Biochemist: How does the starting nanobody sit on the ArnR1-like winged helix-turn-helix domain-containing protein from Candidatus Methanomassiliicoccus intestinalis?

Target: MTETYFDRLVKDVLLVINNHPGCCSYTDLLDYAGSKNISEGGLGSVLSHLSLMEFVTVSEKTVYKITAKGTMHLRKCRALPDNQTKLDFLEGL

Nanobody: EVQLQASGGGFVQPGGSLRLSCAASGSIPLPNVVGWFRQAPGKEREFVSAIIEFGGVYSYYADSVKGRFTISRDNSKNTVYLQMNSLRAEDTATYYCAPLSPFLPGLKYDYWGQGTQVTVSS

The two are predicted to dock like this:
Amino acid sequence: MTETYFDRLVKDVLLVINNHPGCCSYTDLLDYAGSKNISEGGLGSVLSHLSLMEFVTVSEKTVYKITAKGTMHLRKCRALPDNQTKLDFLEGL
Amino acid sequence: EVQLQASGGGFVQPGGSLRLSCAASGSIPLPNVVGWFRQAPGKEREFVSAIIEFGGVYSYYADSVKGRFTISRDNSKNTVYLQMNSLRAEDTATYYCAPLSPFLPGLKYDYWGQGTQVTVSS
């Protein structure tokens, strides 16, 4: 086993940020954390990790935005389908 | 808000070592996320190192201190340490510890405490 609970939580929160580009504020993440029974302290640990690893940037208005390092991390963790799956779907339209 | 207090600073020659301590007041447990920051006169406060405890222990370092400084946490003493080796004149600053803010690591808190002075000079 190579993935801890912290690693899974990091992945889950990073995925939420990825799925809400340009509009994922700290308040939105607190609501998400509450819905998953994650403490504010636990969320703080995760967001601090994401920033320190440069997986996200945070604006002056506390809006979180995923970086290229962040999306690469999600693909390595298989939290995002690879681009081929998305591309296949779009081409079938 | 948890107030953290840094201590253990001093005067040391270049190449020397110091160990700083960061503790919460009273019997209050340290937060899961603790960061070290420093500020030299006329400069902005800058990130030095951080430690996150959440199931495991995760350590982070600014490039300028990587390989020379080691952050650690001793839960039995409710204290975070910053071991500073191979000190240089440019490490001279007031050192602070703080819980990291989800918005900005340590920058939005007014609970920095007094800090501890580290002076590296021959």

Structural biologist: All structures and binding effects here are computed, not measured. Numbering runs sequentially along each chain, without an antibody scheme. The binder's CDR2 sets Phe54 against target helix residues Tyr5, Phe6, Leu9, Gly42 and Ser45. Its Phe47, Ala50 and Tyr60 cover target Leu52, while CDR3 reaches target Tyr26, Thr62 and Tyr64.

Biochemist: What about tyrosine in place of binder Asn32, glutamine in place of Phe54, alanine in place of Leu100 and leucine in place of Pro102?

Structural biologist: Asn32 and Leu100 only graze the target, Phe54 covers that helical patch, and Pro102's backbone hydrogen-bonds to target Tyr64. Predicted affinity decreases. The binder shifts, Gln54 hydrogen-bonds to target Ser45 but covers less, and Leu102 disengages. Lost packing probably contributes.

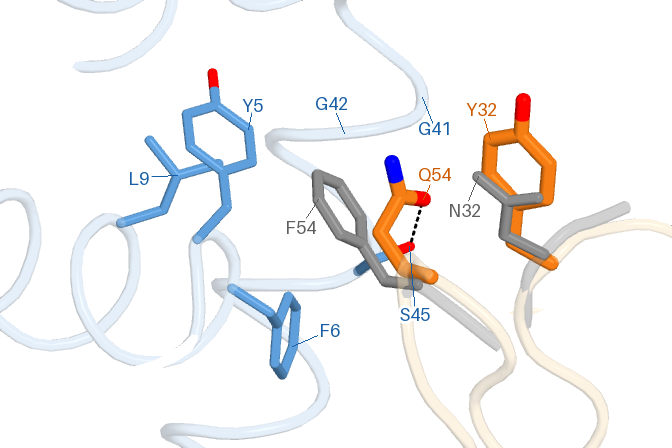
Glutamine in place of Phe54 and tyrosine in place of Asn32, old side chains gray and new orange, near target Phe6, Gly41 and Ser45 in blue. The close-ups each come from a single predicted structure, whose polar contacts are dashed; the discussion ignores those that don't recur across predictions.

Biochemist: And proline in place of Tyr58, aspartate in place of Pro102 and tyrosine in place of Phe103?

Structural biologist: Tyr58 touches target Phe6; the other two share target Tyr26. The predicted loss is large, with no reliable pose to explain it.

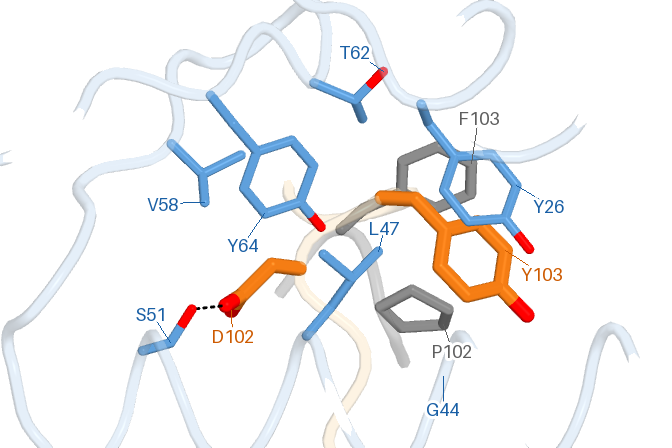
Aspartate in place of Pro102 and tyrosine in place of Phe103, near target Tyr26.

Biochemist: Phenylalanine in place of Val33, with glutamine in place of Phe54?

Structural biologist: Val33, in CDR1, meets target Ser45 and Ser48, beside Phe54's patch. Predicted affinity decreases sharply. Phe33 keeps both serines, but Gln54 abandons target Tyr5, Leu9 and Gly42. Either crowding or the missing ring could be responsible.

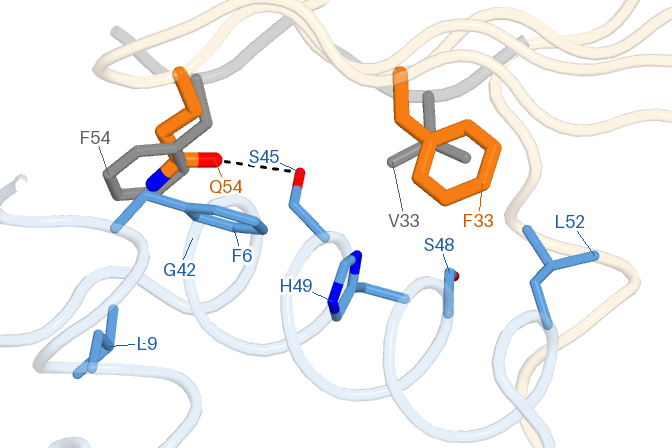
Glutamine in place of Phe54 and phenylalanine in place of Val33, near target Phe6 and Ser45.

Biochemist: Tyrosine in place of Val33, isoleucine in place of Ala50 and histidine in place of Phe103?

Structural biologist: The originals touch target Ser48, Leu52 and Tyr26, respectively. This variant is expected to be a much weaker binder. Its placement is uncertain, so crowding against the helix is only a guess.

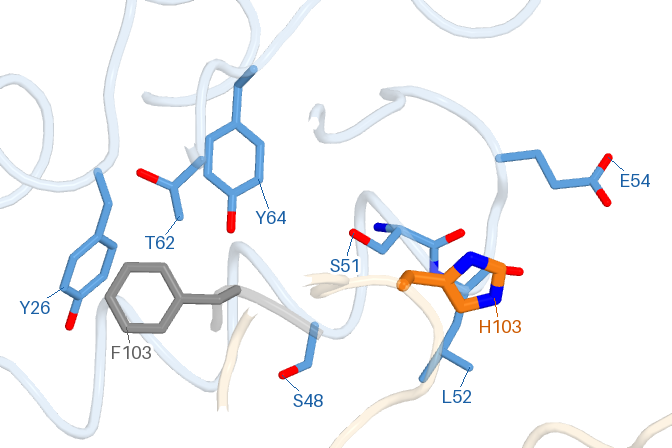
Histidine in place of Phe103, overlaid on the earlier pose near target Tyr26 and Thr62.

Biochemist: How about arginine in place of Asn32, tyrosine in place of Ile52 and leucine in place of Phe54?

Structural biologist: Asn32 skims target Gly41, Ile52 rests on target Ser48 and His49, and Phe54 covers its patch. The variant is far inferior by the score, without dependable contacts to interpret.

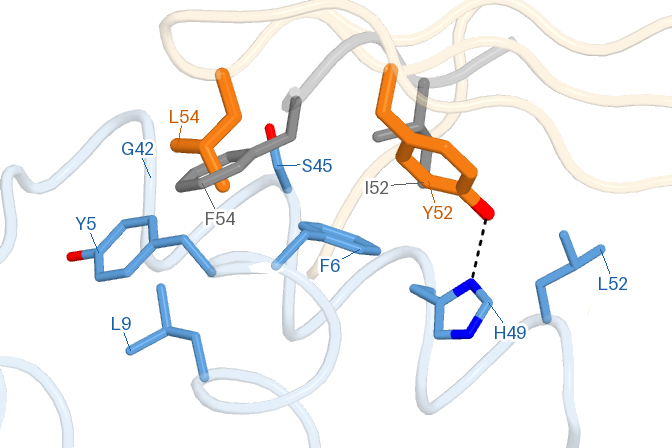
Leucine in place of Phe54 and tyrosine in place of Ile52, near target Phe6 and His49.

Biochemist: Aspartate in place of both Phe54 and Tyr58, tryptophan in place of Leu100 and leucine in place of Phe103?

Structural biologist: The first two share target Phe6, Leu100 brushes target Ser48, and Phe103 meets target Tyr26 and Thr62. A large predicted loss follows. Trp100 gains packing, but Leu103 loses Thr62 and the aspartates retain little contact. Charge probably suits the greasy Phe6 patch poorly.

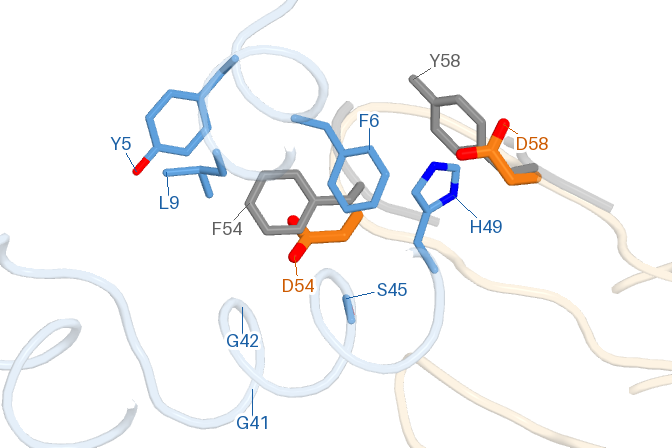
Aspartate in place of Phe54 and Tyr58, near target Phe6 and Leu9.

Biochemist: Alanine in place of Ile52 and asparagine in place of Tyr58?

Structural biologist: These CDR2 residues cover target Ser48, His49 and Phe6. Predicted affinity decreases greatly. No trustworthy pose emerges, though both mutations remove nonpolar surface that may matter.

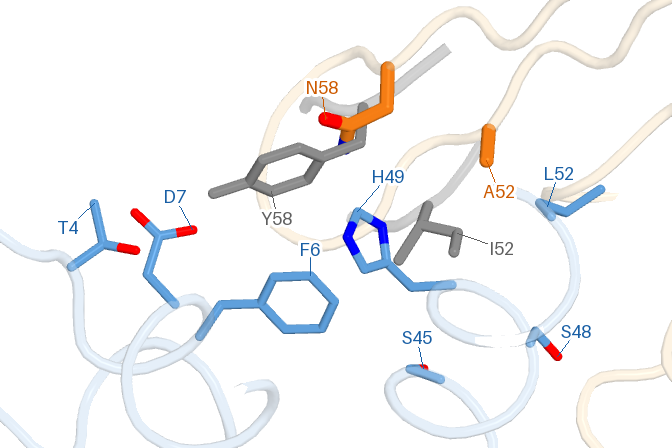
Alanine in place of Ile52 and asparagine in place of Tyr58, near target His49 and Phe6.

Biochemist: Histidine in place of Tyr58 and isoleucine in place of Gly106?

Structural biologist: Tyr58 leans on target Phe6; Gly106, in CDR3, has no lasting partner. Predicted affinity increases, making this the current lead. His58 keeps Phe6, and Ile106 reaches target Leu52, plausibly burying more hydrophobic surface. Hydrogen bonds also appear from binder Asn32 to target Ser45 and from Phe103's backbone to target Thr62.

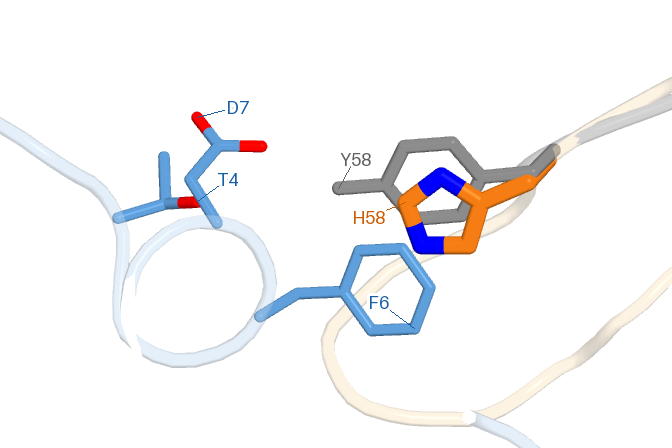
Histidine in place of Tyr58, near target Phe6.

Biochemist: Tyrosine in place of His58, with valine in place of Phe103?

Structural biologist: His58 touches target Phe6, and Phe103 target Tyr26 and Thr62. This is inferior to the current lead by the score. Those partners remain, but the Thr62 hydrogen bond disappears, as does Ile106's contact with target Leu52, suggesting a loosened CDR3.

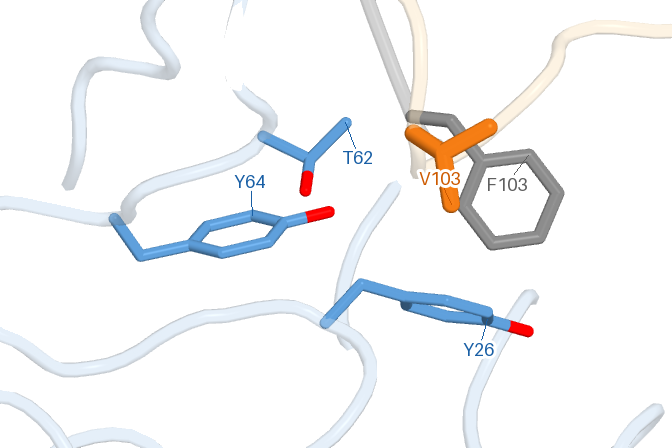
Valine in place of Phe103, near target Tyr26 and Thr62.

Biochemist: Valine in place of Phe54, alanine in place of His58 and tyrosine in place of Phe103?

Structural biologist: The first two meet target Phe6, the third target Tyr26 and Thr62. The predicted loss is large. Val54 covers less, Ala58 loses contact, and Tyr103 lacks the backbone hydrogen bond. The smaller CDR2 side chains probably leave the patch exposed.

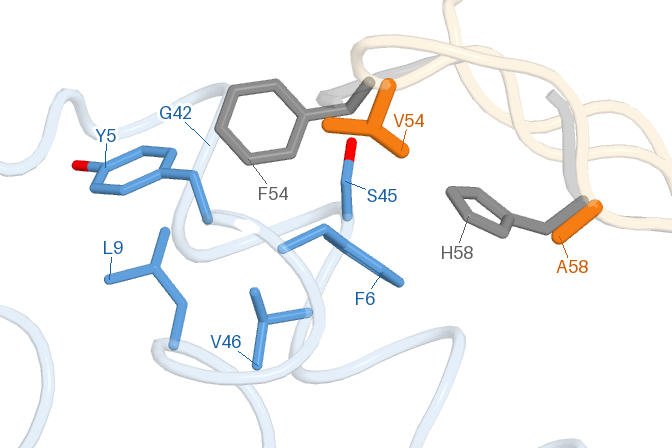
Valine in place of Phe54 and alanine in place of His58, near target Phe6 and Leu9.

Biochemist: Tyrosine in place of Phe54, leucine in place of Pro102, isoleucine in place of Phe103 and phenylalanine in place of Leu104?

Structural biologist: The originals touch target Phe6, Leu47, Thr62 and Glu60, respectively. Predicted affinity is essentially unchanged, so the current lead stays. Tyr54 holds most of the patch and Phe104 finds target Val58, but Leu102 and Ile103 detach. The contacts don't explain that tolerance.

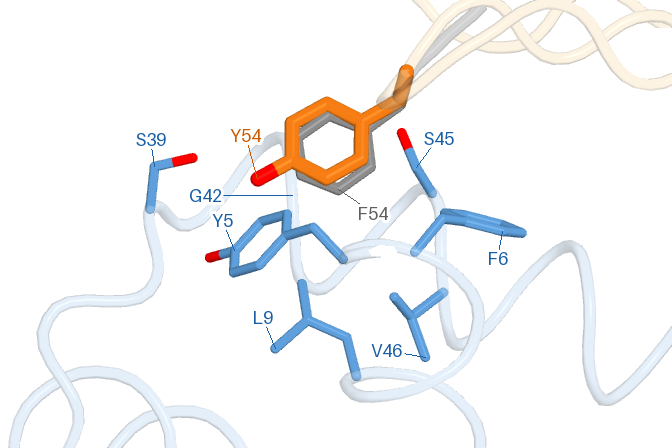
Tyrosine in place of Phe54, near target Tyr5, Phe6 and Ser45.

Biochemist: Tyrosine in place of Phe54, arginine in place of Phe103 and serine in place of Asp110?

Structural biologist: Phe54 covers its patch, Phe103 meets target Tyr26 and Thr62, and Asp110 has no stable partner. A predicted gain makes this the current lead. Tyr54 keeps target Phe6, Gly42 and Ser45, and binder Ile52 also reaches Ser45. Arg103 preserves the packing and backbone bond, perhaps because its long stem substitutes for the ring. No single mutation can take the credit.

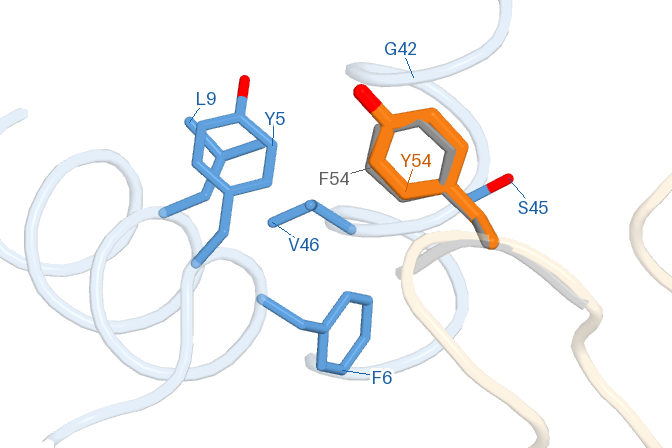
Tyrosine in place of Phe54, near target Phe6, Gly42 and Ser45.

Biochemist: Isoleucine in place of Val33, glutamine in place of Tyr54 and glycine in place of Lys108?

Structural biologist: Val33 and Tyr54 share target Ser45, while Lys108 forms a salt bridge with target Glu60. A weaker binder is expected. Ile33 loses Ser45; Gln54 hydrogen-bonds to it but leaves target Phe6. Removing the ring and the salt bridge may both hurt.

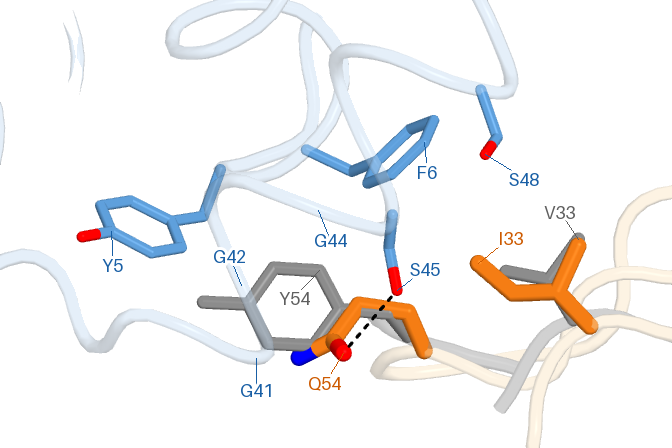
Glutamine in place of Tyr54 and isoleucine in place of Val33, near target Phe6 and Ser45.

Biochemist: Arginine in place of both Ile52 and Pro105, tyrosine in place of Pro102 and phenylalanine in place of Leu104?

Structural biologist: Ile52 and Pro102 lie along the target's Gly44 to Leu52 stretch; Pro105 covers target Val58 through Glu60, which Leu104 grazes. Predicted affinity decreases steeply. The added bulk may not fit, but the pose is too uncertain to tell.

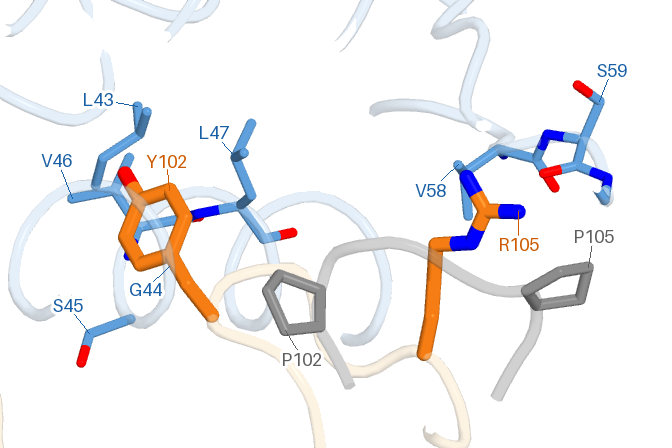
Tyrosine in place of Pro102 and arginine in place of Pro105, overlaid on the earlier pose near target Leu47 and Ser59.

Biochemist: Isoleucine in place of Gly55, leucine in place of His58 and aspartate in place of Pro105?

Structural biologist: Gly55 brushes target Phe6, His58 rests against it, and Pro105 covers target Val58 through Glu60. This variant is far inferior by the score. Ile55 reaches target Tyr5 and Leu58 keeps Phe6, but Asp105 detaches and Arg103 loses target Thr62. Repulsion between Asp105 and Glu60 might displace CDR3.

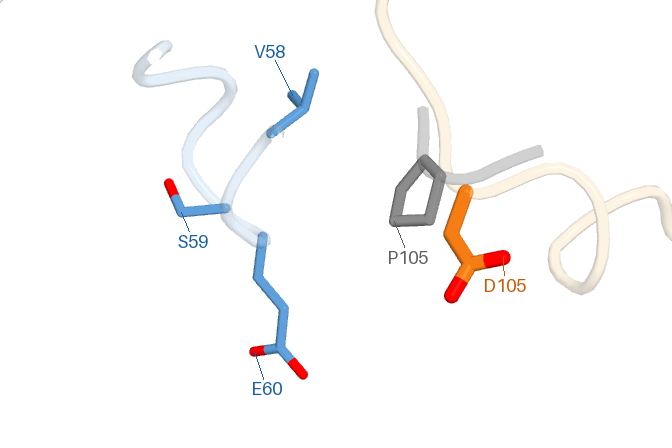
Aspartate in place of Pro105, near target Val58, Ser59 and Glu60.

Biochemist: Threonine in place of Ile28, alanine in place of Val33, asparagine in place of Ser101 and lysine in place of Arg103?

Structural biologist: Ile28 and Ser101 make little or no contact; Val33 meets target Ser45 and Ser48, and Arg103 target Tyr26 and Thr62. The variant is superior by the score and becomes the current lead. Lys103 keeps arginine's interactions, while the other new residues lack stable partners. Binder Leu100 and Leu104 settle against target Ser48 and Glu60, respectively, so CDR3 may seat better.

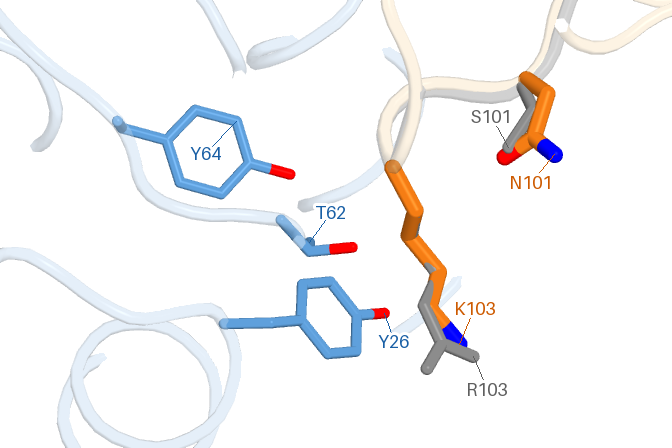
Lysine in place of Arg103 and asparagine in place of Ser101, with target Tyr26 and Thr62.

Biochemist: Arginine in place of both Tyr54 and Ile106, tyrosine in place of His58 and threonine in place of Pro102?

Structural biologist: Tyr54 and His58 share target Phe6, Ile106 touches target Leu52, and Pro102 target Gly44 and Leu47. A much weaker binder is expected. Charge may suit those nonpolar sites poorly, though no reliable pose confirms it.

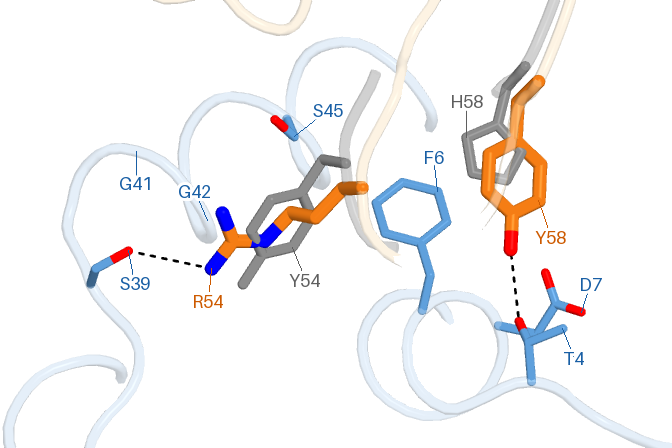
Arginine in place of Tyr54 and tyrosine in place of His58, near target Phe6 and Ser45.

Biochemist: Which design is best overall?

Structural biologist: The current lead, far superior to the start by the score, with a confidently predicted interface. It carries Thr28, Ala33, Tyr54, His58, Asn101, Lys103, Ile106 and Ser110.

Its sequence: EVQLQASGGGFVQPGGSLRLSCAASGSTPLPNAVGWFRQAPGKEREFVSAIIEYGGVHSYYADSVKGRFTISRDNSKNTVYLQMNSLRAEDTATYYCAPLNPKLPILKYSYWGQGTQVTVSS

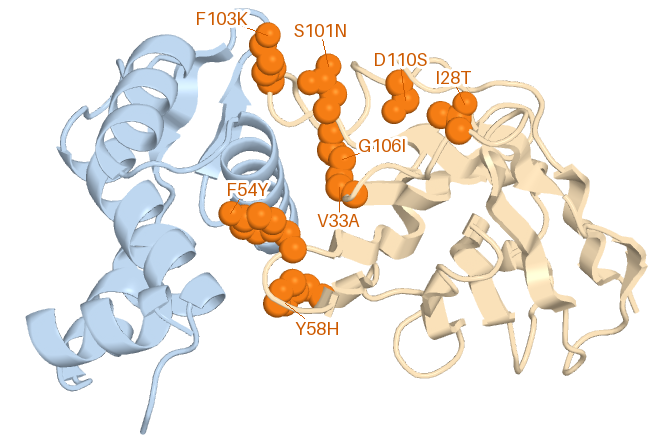
The final complex, target pale blue and binder pale orange, with side chains differing from the start as orange spheres.

Biochemist: What does this target want from a binder?

Structural biologist: Mutations come in groups, so individual preferences are inferred. In CDR2, the predictions favor an aromatic ring at 54 and histidine at 58 over target Phe6, with Ile52 against target Ser48 and His49. They favor nonpolar cover for target Leu52 from binder Phe47, Ala50, Ile106 and Tyr60, which also hydrogen-bonds to target His49.

In CDR3, they favor backbone hydrogen bonds from Pro102 to target Tyr64 and from position 103 to target Thr62, although one variant loses both without a net predicted cost. Phenylalanine, arginine and lysine all fit at 103 against target Tyr26, while Pro105 and Lys108 supply packing and positive charge at target Glu60.

The predictions disfavor small, charged or polar nonaromatic residues at binder position 54, extra bulk at 33, replacing Ile52, and an acid at 105.